An arginine on a loop, with a second arginine just past the neighbouring glycine, is the most distinctive residue of this site on a beta/gamma crystallin 'Greek key' domain-containing protein from teleost fish. The binder is a helical miniprotein of 63 residues. All structures and outcomes here are predictions from a model, and none has been checked by experiment.

Target sequence: MGTPRTSLNIIFYEDRNFMGRHYECMSDCADMHSYLSRCHSCRVESGCFMVYDRPNYMGNQYFFRRGEYADYMSMMDCIRSCRMIPMYRGSYRLRIYERENFGGQMYELMDDCDSIMDHYRMSDCMSCHVMDGHWLMYEQPHYRGRMMYLRPGEYRSFREMGYGGTRFMSMRRMVDM

Starting binder: MKLTKKEALDVLEFASEIHQGGPQDDLEELIKDKDFENKDDLVEFAKKEFGEEFGKFVKKMLK

Predicted complex (target, then binder):
């Protein structure tokens, strides 16, 4: 077992090179502007985080694993929210549907899929139910295009995620975090 | 100014980590026969191979 306090954390700093005021996030943060008016560097001490350029986990998504990001804010203007990606050890199960609201053909995946067209003759995944595990979904085959991180839950439409993409063509499990 | 293979590889590896959740391709193999005469060449390659948003990210990295 781990310690009584397991620390998965990302630390955001106002200025480059970890200078200035800072804010430590150990879970989710829906609006970074509640804590810092700007952020020019960050450090992931433990765990993995998904970072978003809009509040409420919307917009473009950027994956941050353990490491130092001394001046990456110029690349990701307007970091506004972040989500902790918890460690998960268990089975992986995802149901993909060709239309919104769980419509059309359904396939259940327990492993990565680099092309739903090649494996299932399905052109698009437009809704899904993440039964087990955490998943990365991609707009194009072979893990290309915009990436979206999905937790266990029901996703009847992807339009509400704030970046315009509404379908996926490849997906993989988040393992080895 | 012309980019070395190592410089291009380093940029693409970092972008893949951030924008794809880790490299999903053999990037060295992908660029083995490419020459990048300047930063814009790498940006256009990245757009074509990985998509518009990935390419925009690479462009910001190279500023």
């Amino acid at each position: 077992m781990g310690t009584p306090r397991t620390s998965l954390n990302i630390i955001f700093y106002e200025d480059r090179n970890f200078m200035g005021r800072h804010y430590e996030c150990m879970s989710d943060c829906a609006d970074m502007h509640s804590y810092l008016s700007r952020c020019h560097s960050c450090r992931v001490e433990s765990g993995c985080f998904m970072v978003y350029d809009r509040p409420n986990y919307m917009g473009n998504q950027y994956f941050f694993r353990r490491g130092e990001y001394a001046d990456y804010m110029s690349m990701m203007d307007c970091i506004r929210s972040c989500r902790m990606i918890p460690m998960y050890r268990g089975s992986y199960r995802l149901r993909i549907y060709e239309r919104e609201n769980f419509g059309g053909q359904m396939y259940e995946l327990m492993d990565d899929c680099d092309s739903i067209m090649d494996h299932y003759r399905m052109s698009d995944c437009m809704s899904c139910h993440v039964m087990d595990g955490h998943w990365l979904m991609y707009e194009q085959p072979h893990y290309r295009g915009r990436m979206m991180y999905l937790r266990p839950g029901e996703y009847r439409s992807f339009r509400e995620m704030g970046y315009g993409g509404t379908r996926f063509m490849s997906m993989r499990r988040m393992v080895d975090m | 100014m012309k980019l070395t293979k190592k410089e291009a590889l380093d940029v693409l590896e970092f972008a893949s980590e951030i924008h794809q959740g880790g490299p999903q391709d053999d990037l060295e193999e992908l660029i083995k026969d490419k020459d990048f005469e300047n930063k814009d060449d790498l940006v256009e390659f990245a757009k074509k191979e990985f998509g518009e948003e990935f390419g925009k990210f690479v462009k910001k990295m190279l500023k």

That arginine is the target's R144, and its loop continues through G145 and R146. The site also includes the target's strand residues Y62, F63, F64, Y138 and R172, the loop residue R65, and a stretch from M73 to D77 that begins in a helix. The binder approaches with helix 1 and the loop after it, helix 3 and helix 4. Each trial makes one or two swaps in the binder and is compared with the parent, the best design up to that point.

Trial 1 makes the swap F50N, which is predicted to improve binding. In helix 3, the phenylalanine lies against the target's R144 and shares a backbone hydrogen bond with G145. The asparagine gives up that packing and bonds to the G145 backbone through its side chain. A small amide may suit this polar loop better than a ring does, even though the binder's D25 loses its salt bridge to R144. This design becomes the parent.

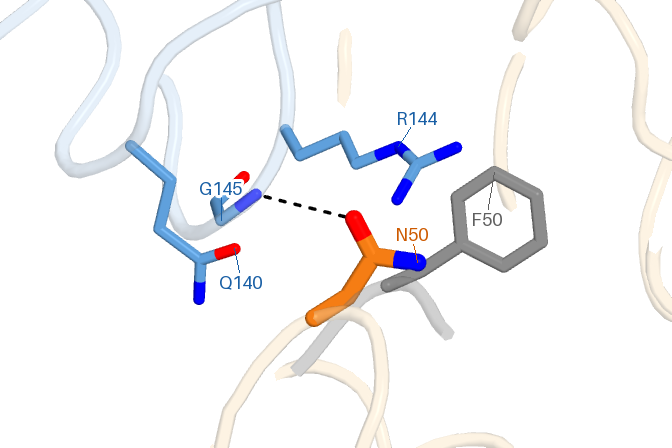
F50N beside the target's Q140, R144 and G145, with the old side chain gray, the new one orange and target residues blue. Dashes in these pictures mark polar contacts in a single prediction; a bond that most other predictions lack is treated as absent in the text.

Trial 2 pairs Q20I with E37K, and the predicted effect is negative. Q20, in helix 1, bonds through its backbone to the target's Y138 and R172 and through its side chain to the G145 backbone. Isoleucine keeps the Y138 bond and packs on that ring, but loses the others. Loop position 37 has no lasting target contact either way, so the lost hydrogen bonds are the likelier cause. The parent stays.

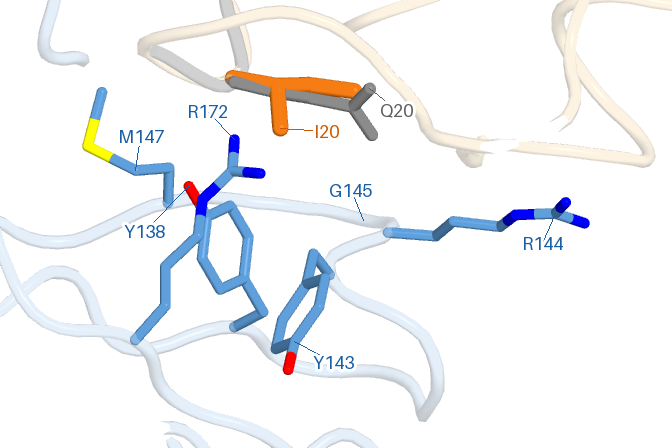
Q20I among the target's Y138, G145 and R172.

In trial 3, E17A with F57P is predicted to be strongly deleterious. The parent's E17, in helix 1, forms a salt bridge with the target's R65, while F57, in helix 4, rests on Y62, M75 and M76. The variant cannot be placed reliably on the target. Alanine removes a charge, and proline removes a ring and tends to break helices, so either could be responsible. Both are dropped.

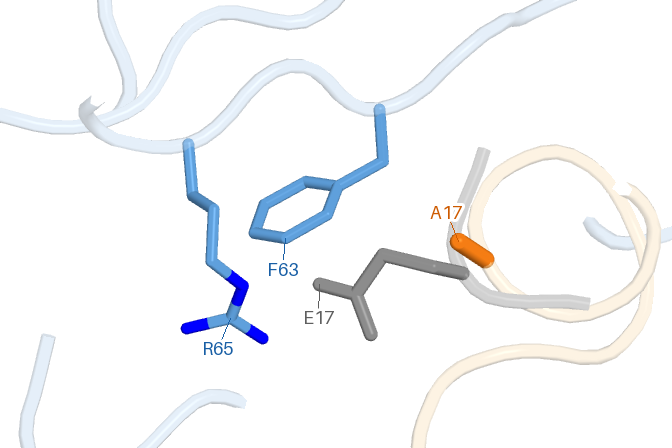
E17A, laid onto the parent's pose, near the target's F63 and R65.

Trial 4, H19M with F57W, comes out far behind in the prediction. The parent's H19, in helix 1, only grazes the target's Q61, Y62, R146 and M147. Tryptophan may be too large for the space F57 fills beside Y62 and M75, but no dependable pose emerges to show this, and the methionine may contribute. Neither is kept.

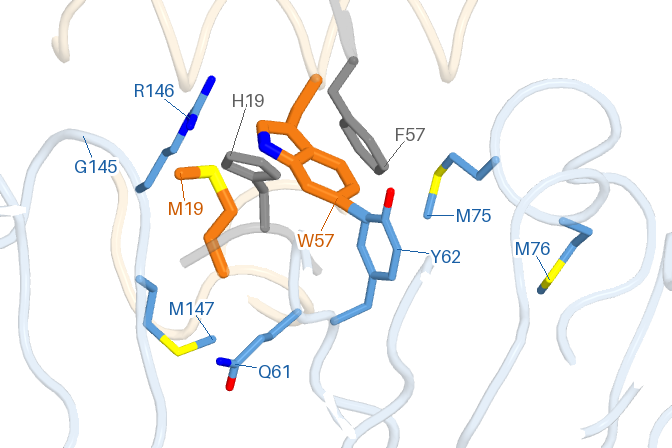
F57W and H19M with the target's Y62, M75, M76 and R146.

Trial 5 tests E17Q alone, and it is predicted to impair binding severely. Glutamine still lies against the target's R65 and adds a hydrogen bond to the F63 backbone, but it cannot form the salt bridge. Because the two side chains are nearly the same shape, the comparison points to the negative charge as what matters. E17 stays.

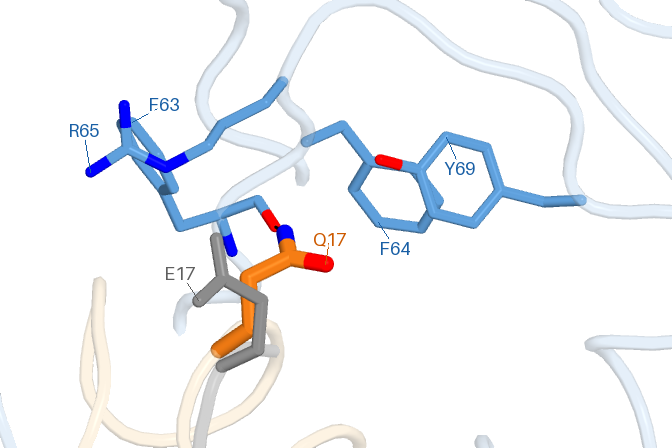
E17Q beside the target's F63 and R65.

Trial 6 combines E49D and K60R, a pair predicted to be beneficial. At position 49, in helix 3, the shorter acid keeps the salt bridge to the target's R144. In helix 4, K60 packs on M75 and pairs with D77. Arginine does both, and also lies along S74 and M76 and bonds to the M76 backbone. Its broad guanidinium group, rich in hydrogen bond donors, plausibly explains the gain, though the swaps are not separated here. Both enter the parent.

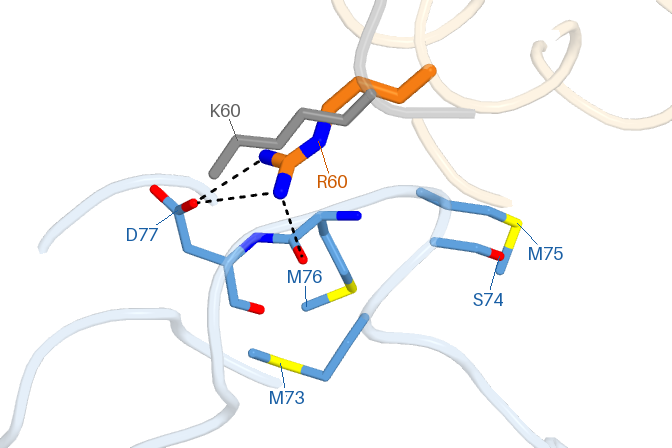
K60R along the target's stretch from M73 to D77.

With Q24W and R60K, trial 7 comes out behind in the prediction. Q24, in the loop after helix 1, hydrogen bonds to the target's R144 and the Y143 backbone, whereas tryptophan only leans on R144. Lysine at 60 retains M75 and D77 but loses S74 and M76. The binder's P23 also loses a backbone bond to R172. Both swaps remove polar contacts, so either may account for the decline, and the parent is unchanged.

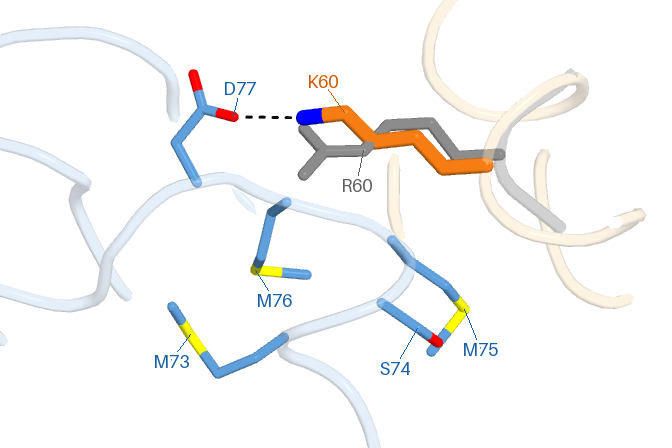
R60K with the target's S74, M75, M76 and D77.

Trial 8 is R60Y, and its predicted effect is negative. Tyrosine merely brushes the target's S74, giving up the D77 salt bridge, the M76 backbone bond and the packing around them. The binder's F14 and M61 also lose touch with M75. A rigid, uncharged ring seems unable to follow this stretch as arginine does, and R60 is retained.

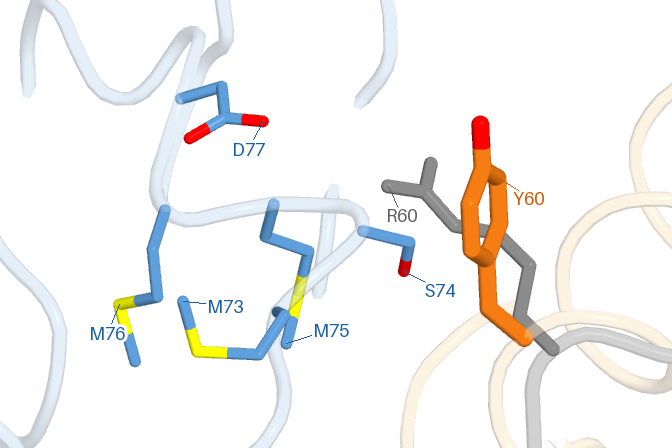
R60Y facing the target's S74, M75 and D77.

In trial 9, Q24K with D49E is predicted to impair binding greatly. Lysine loses the glutamine's hydrogen bonds and makes only glancing contact with the target's Y143 and R172, perhaps because a positive charge is unwelcome among arginines. Glutamate at 49 now scarcely reaches R144. It formed that salt bridge in an earlier parent, so its length alone is not an adequate explanation. The pair is discarded.

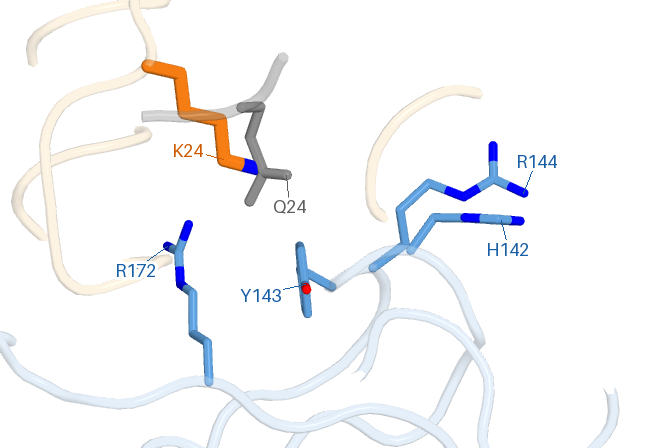
Q24K near the target's Y143, R144 and R172.

Trial 10 introduces L30Y and G51A, and the prediction puts it far behind. In the parent, L30 in helix 2 just skims the target's R144, and G51 in a loop just skims Q140. The variant has no trustworthy pose, and such faint contacts do not explain why. The larger side chains might disturb the binder's own fold. The parent stands.

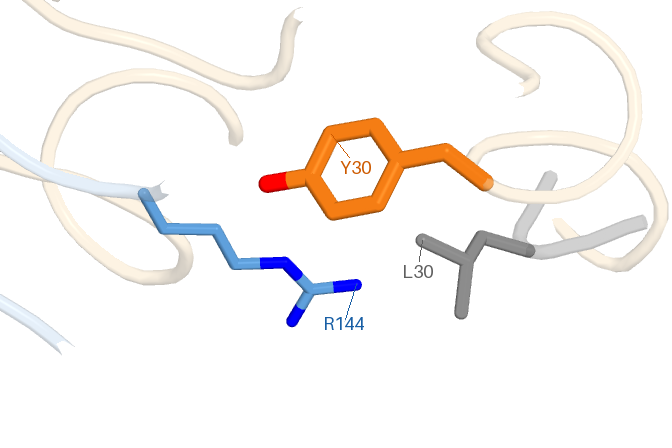
L30Y with the target's R144.

Trial 11 makes the swap E17K, predicted to be highly deleterious. The glutamate packs on the target's F63 and pairs with R65, while lysine hardly meets F63 and has no salt bridge. The binder's I18 also loses contact with M75. Together with E17Q, this suggests that R65 needs an acidic partner, and E17 again stays.

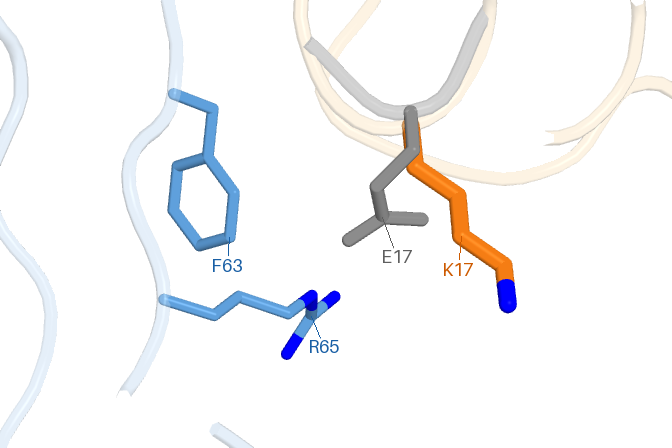
E17K next to the target's F63 and R65.

Trial 12 brings together H19F and Q20N, and it comes out ahead in the prediction. Histidine at 19 touches the target's Y62, whereas phenylalanine lies against R146, where an aromatic face can pack favorably with an arginine. Asparagine at 20 preserves the glutamine's bonds to Y138, R172 and G145 and its packing on Y138. The new ring contact is the more visible change, but the shorter amide could also help, so neither gets sole credit. Both are carried into the new parent.

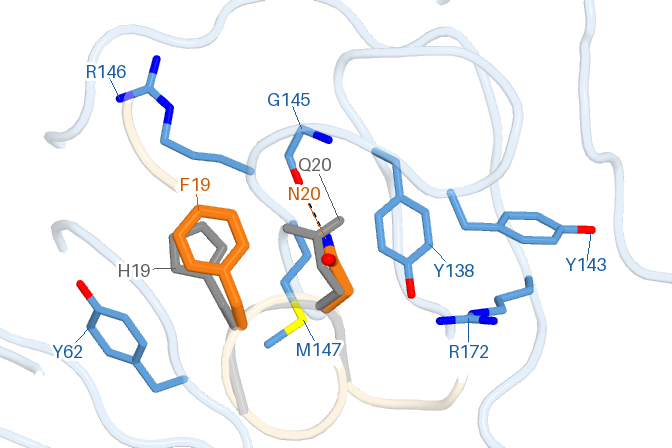
Q20N and H19F among the target's Y62, Y138, G145, R146 and R172.

For D49E with R60Q in trial 13, the predicted effect is strongly negative. The parent's R60 now bonds to the target's backbone at both M73 and M76, besides pairing with D77. Glutamine, shorter and neutral, only grazes S74 and M75. Glutamate at 49 again loses the salt bridge to R144. Losing charge pairs on separate parts of the site probably explains the size of the drop. Neither swap is adopted.

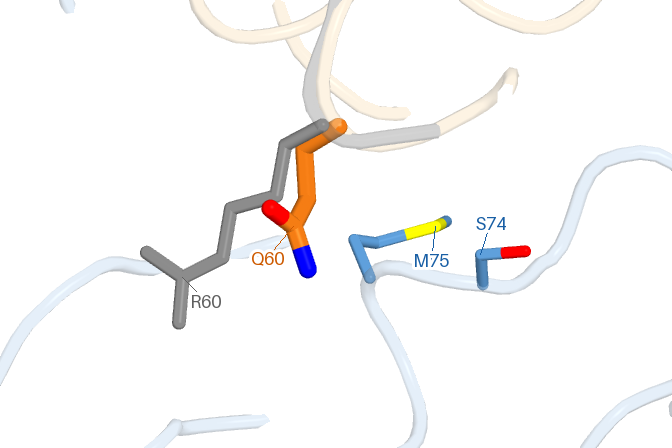
R60Q near the target's S74 and M75, with the old binder laid onto the new pose.

Trial 14, E17G with I18K, is predicted to weaken binding sharply. The parent's I18, in helix 1, nestles against the target's Y62, F64 and M75 and shares a backbone hydrogen bond with F63. No reliable pose is found for the variant. Lysine would bring a charge into this hydrophobic patch, but removing the acid at 17 is already costly in the predictions, so the lysine's share is unknown. The parent is kept.

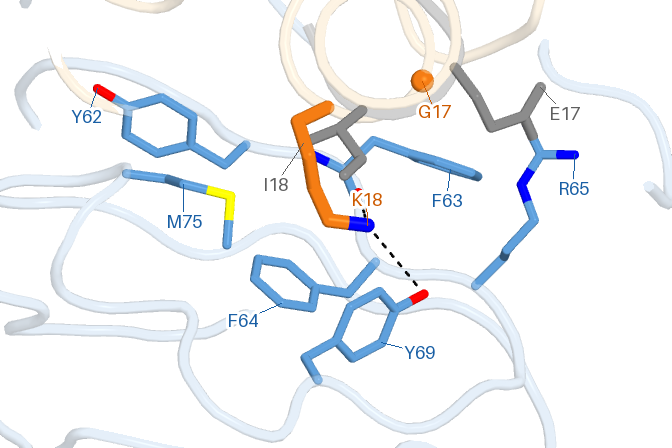
I18K and E17G with the target's Y62, F63, F64, R65 and M75.

In trial 15, R60W falls far behind in the prediction. The variant does not settle into a credible position on the target, so its contacts cannot be read. Tryptophan has no charge to offer the target's D77, and its bulk may fit poorly where arginine extends along the backbone. R60 remains.

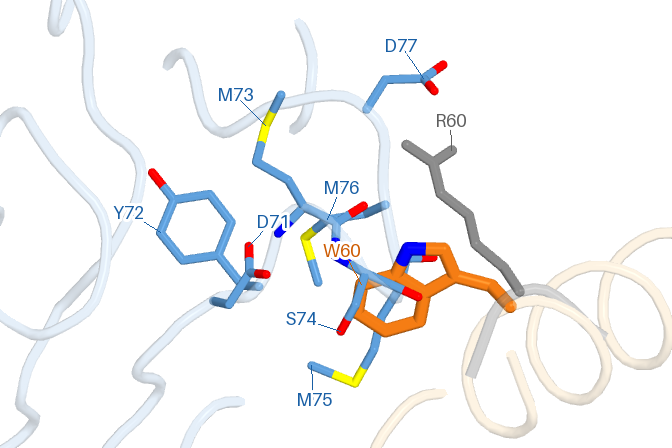
R60W, laid onto the parent's pose, beside the target's residues D71 to D77.

Trial 16 tries R60M, which is predicted to be deleterious. Methionine packs on the target's S74 but makes neither the backbone hydrogen bonds nor the D77 salt bridge. The binder's neighbouring M61 also loses its backbone bond to S74 and its packing on M75. A long, flexible side chain is apparently not enough without the charged tip, and the swap is set aside.

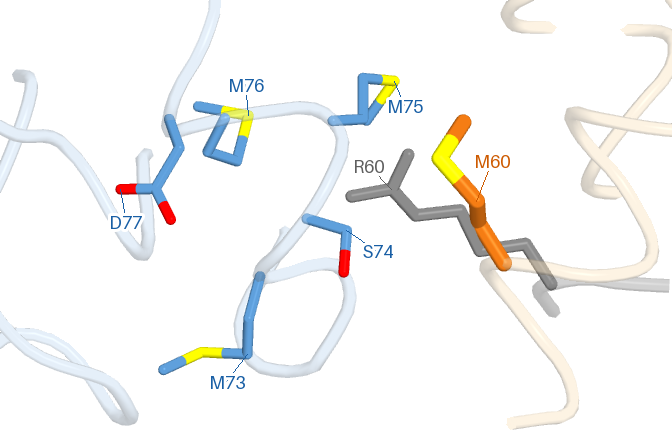
R60M with the target's M73, S74, M75 and D77.

Trial 17 makes the swap Q24D, and the predicted effect is large and negative. Aspartate forms a salt bridge with the target's R144 but gives up the glutamine's bond to the Y143 backbone. Meanwhile the binder's D26 loses its own bridge to R144, and P23 loses its bond to R172. The new acid seems to displace an existing partner while loosening the loop. Unlike glutamine, it cannot donate a hydrogen bond. Q24 stays.

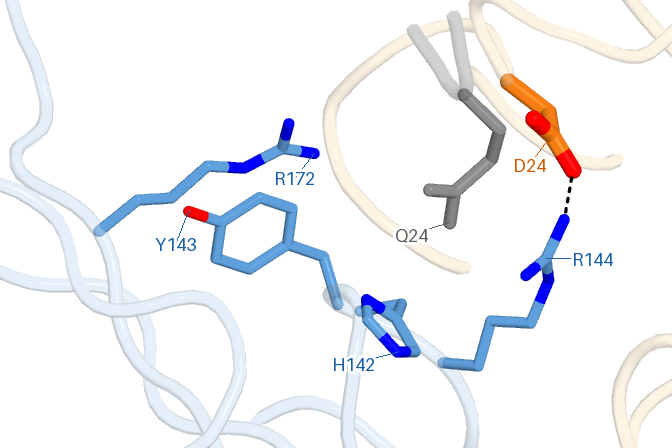
Q24D among the target's Y143, R144 and R172.

In trial 18, N20A and E53D together are predicted to impair binding badly. Alanine keeps the backbone bonds to the target's Y138 and R172 but loses the side-chain bond to G145 and the packing on Y138. In helix 4, aspartate at 53 still lies against R146 and gains a salt bridge with it, yet also comes close to the negatively charged E139. The binder's D26 loses R144 as well. The missing amide and the repulsion are both plausible causes, and neither swap is retained.

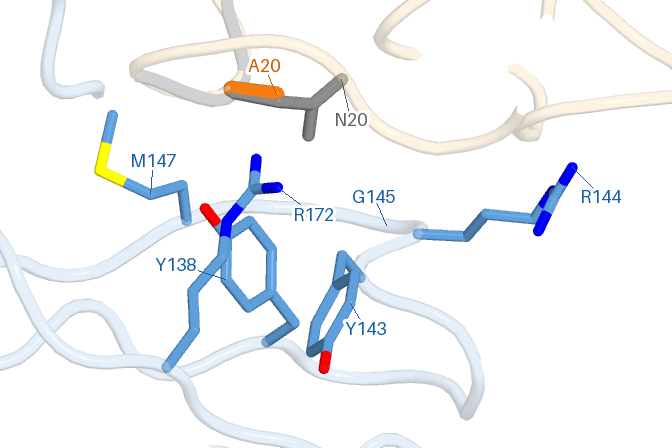
N20A beside the target's Y138, G145 and R172.

Trial 19 pairs D49Y with F57I and comes out behind in the prediction. Tyrosine lies against the target's R144 in place of the salt bridge, and isoleucine keeps Y62 but no longer reaches M75. The binder's Q24 also loses its hydrogen bond to R144. Each swap gives up a contact, so the cost cannot be assigned to one, and the parent holds.

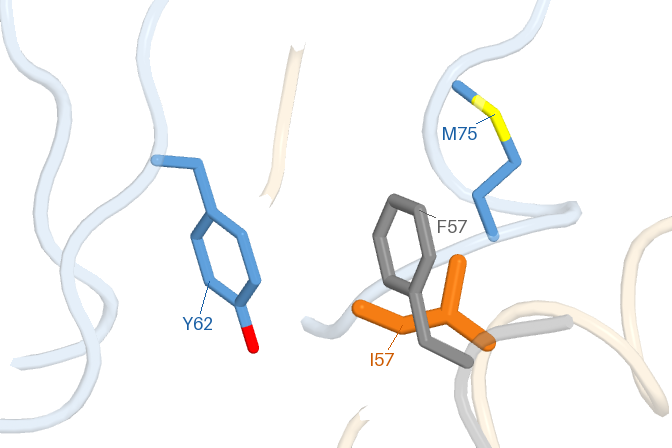
F57I with the target's Y62 and M75.

The best design overall is the one from trial 12, carrying H19F, Q20N, E49D, F50N and K60R. It is predicted to bind far better than the starting design, and its interface is modelled with confidence.

Final binder: MKLTKKEALDVLEFASEIFNGGPQDDLEELIKDKDFENKDDLVEFAKKDNGEEFGKFVKRMLK

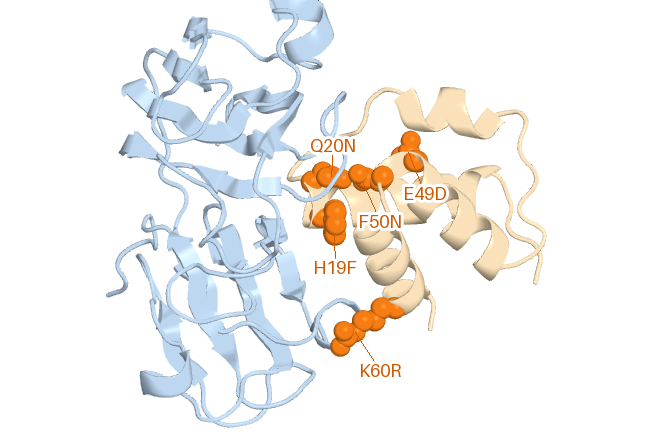
The whole final complex, with the target pale blue, the binder pale orange and the side chains that differ from the start as orange spheres.

The predictions favor a binder that answers this target's charges at specific positions. The clearest cases are an acid at binder position 17 for the target's R65, and arginine at 60, which pairs with D77 while bonding to the backbone of M73 and M76. Neutral or positive residues at 17, and aromatic or other uncharged residues at 60, are disfavored.

Along the target's R144 loop, the predictions favor amides: N50 and N20 for the G145 backbone, and Q24 for the Y143 backbone and R144 itself. The binder's D26 and D49 supply the salt bridges to R144, and a further acid at 24 is best avoided. The binder's backbone at 20 and 23 holds the target's R172, while F19 and E53 lie against R146.

On the hydrophobic patch formed by the target's Y62, F64 and M75, the favored design keeps I18, F57 and M61. The evidence here is looser, since 18 and 57 change only alongside other swaps and 61 is never varied. It argues for keeping these side chains nonpolar and near their present size, and for caution with a charge at 18 or with proline or tryptophan at 57.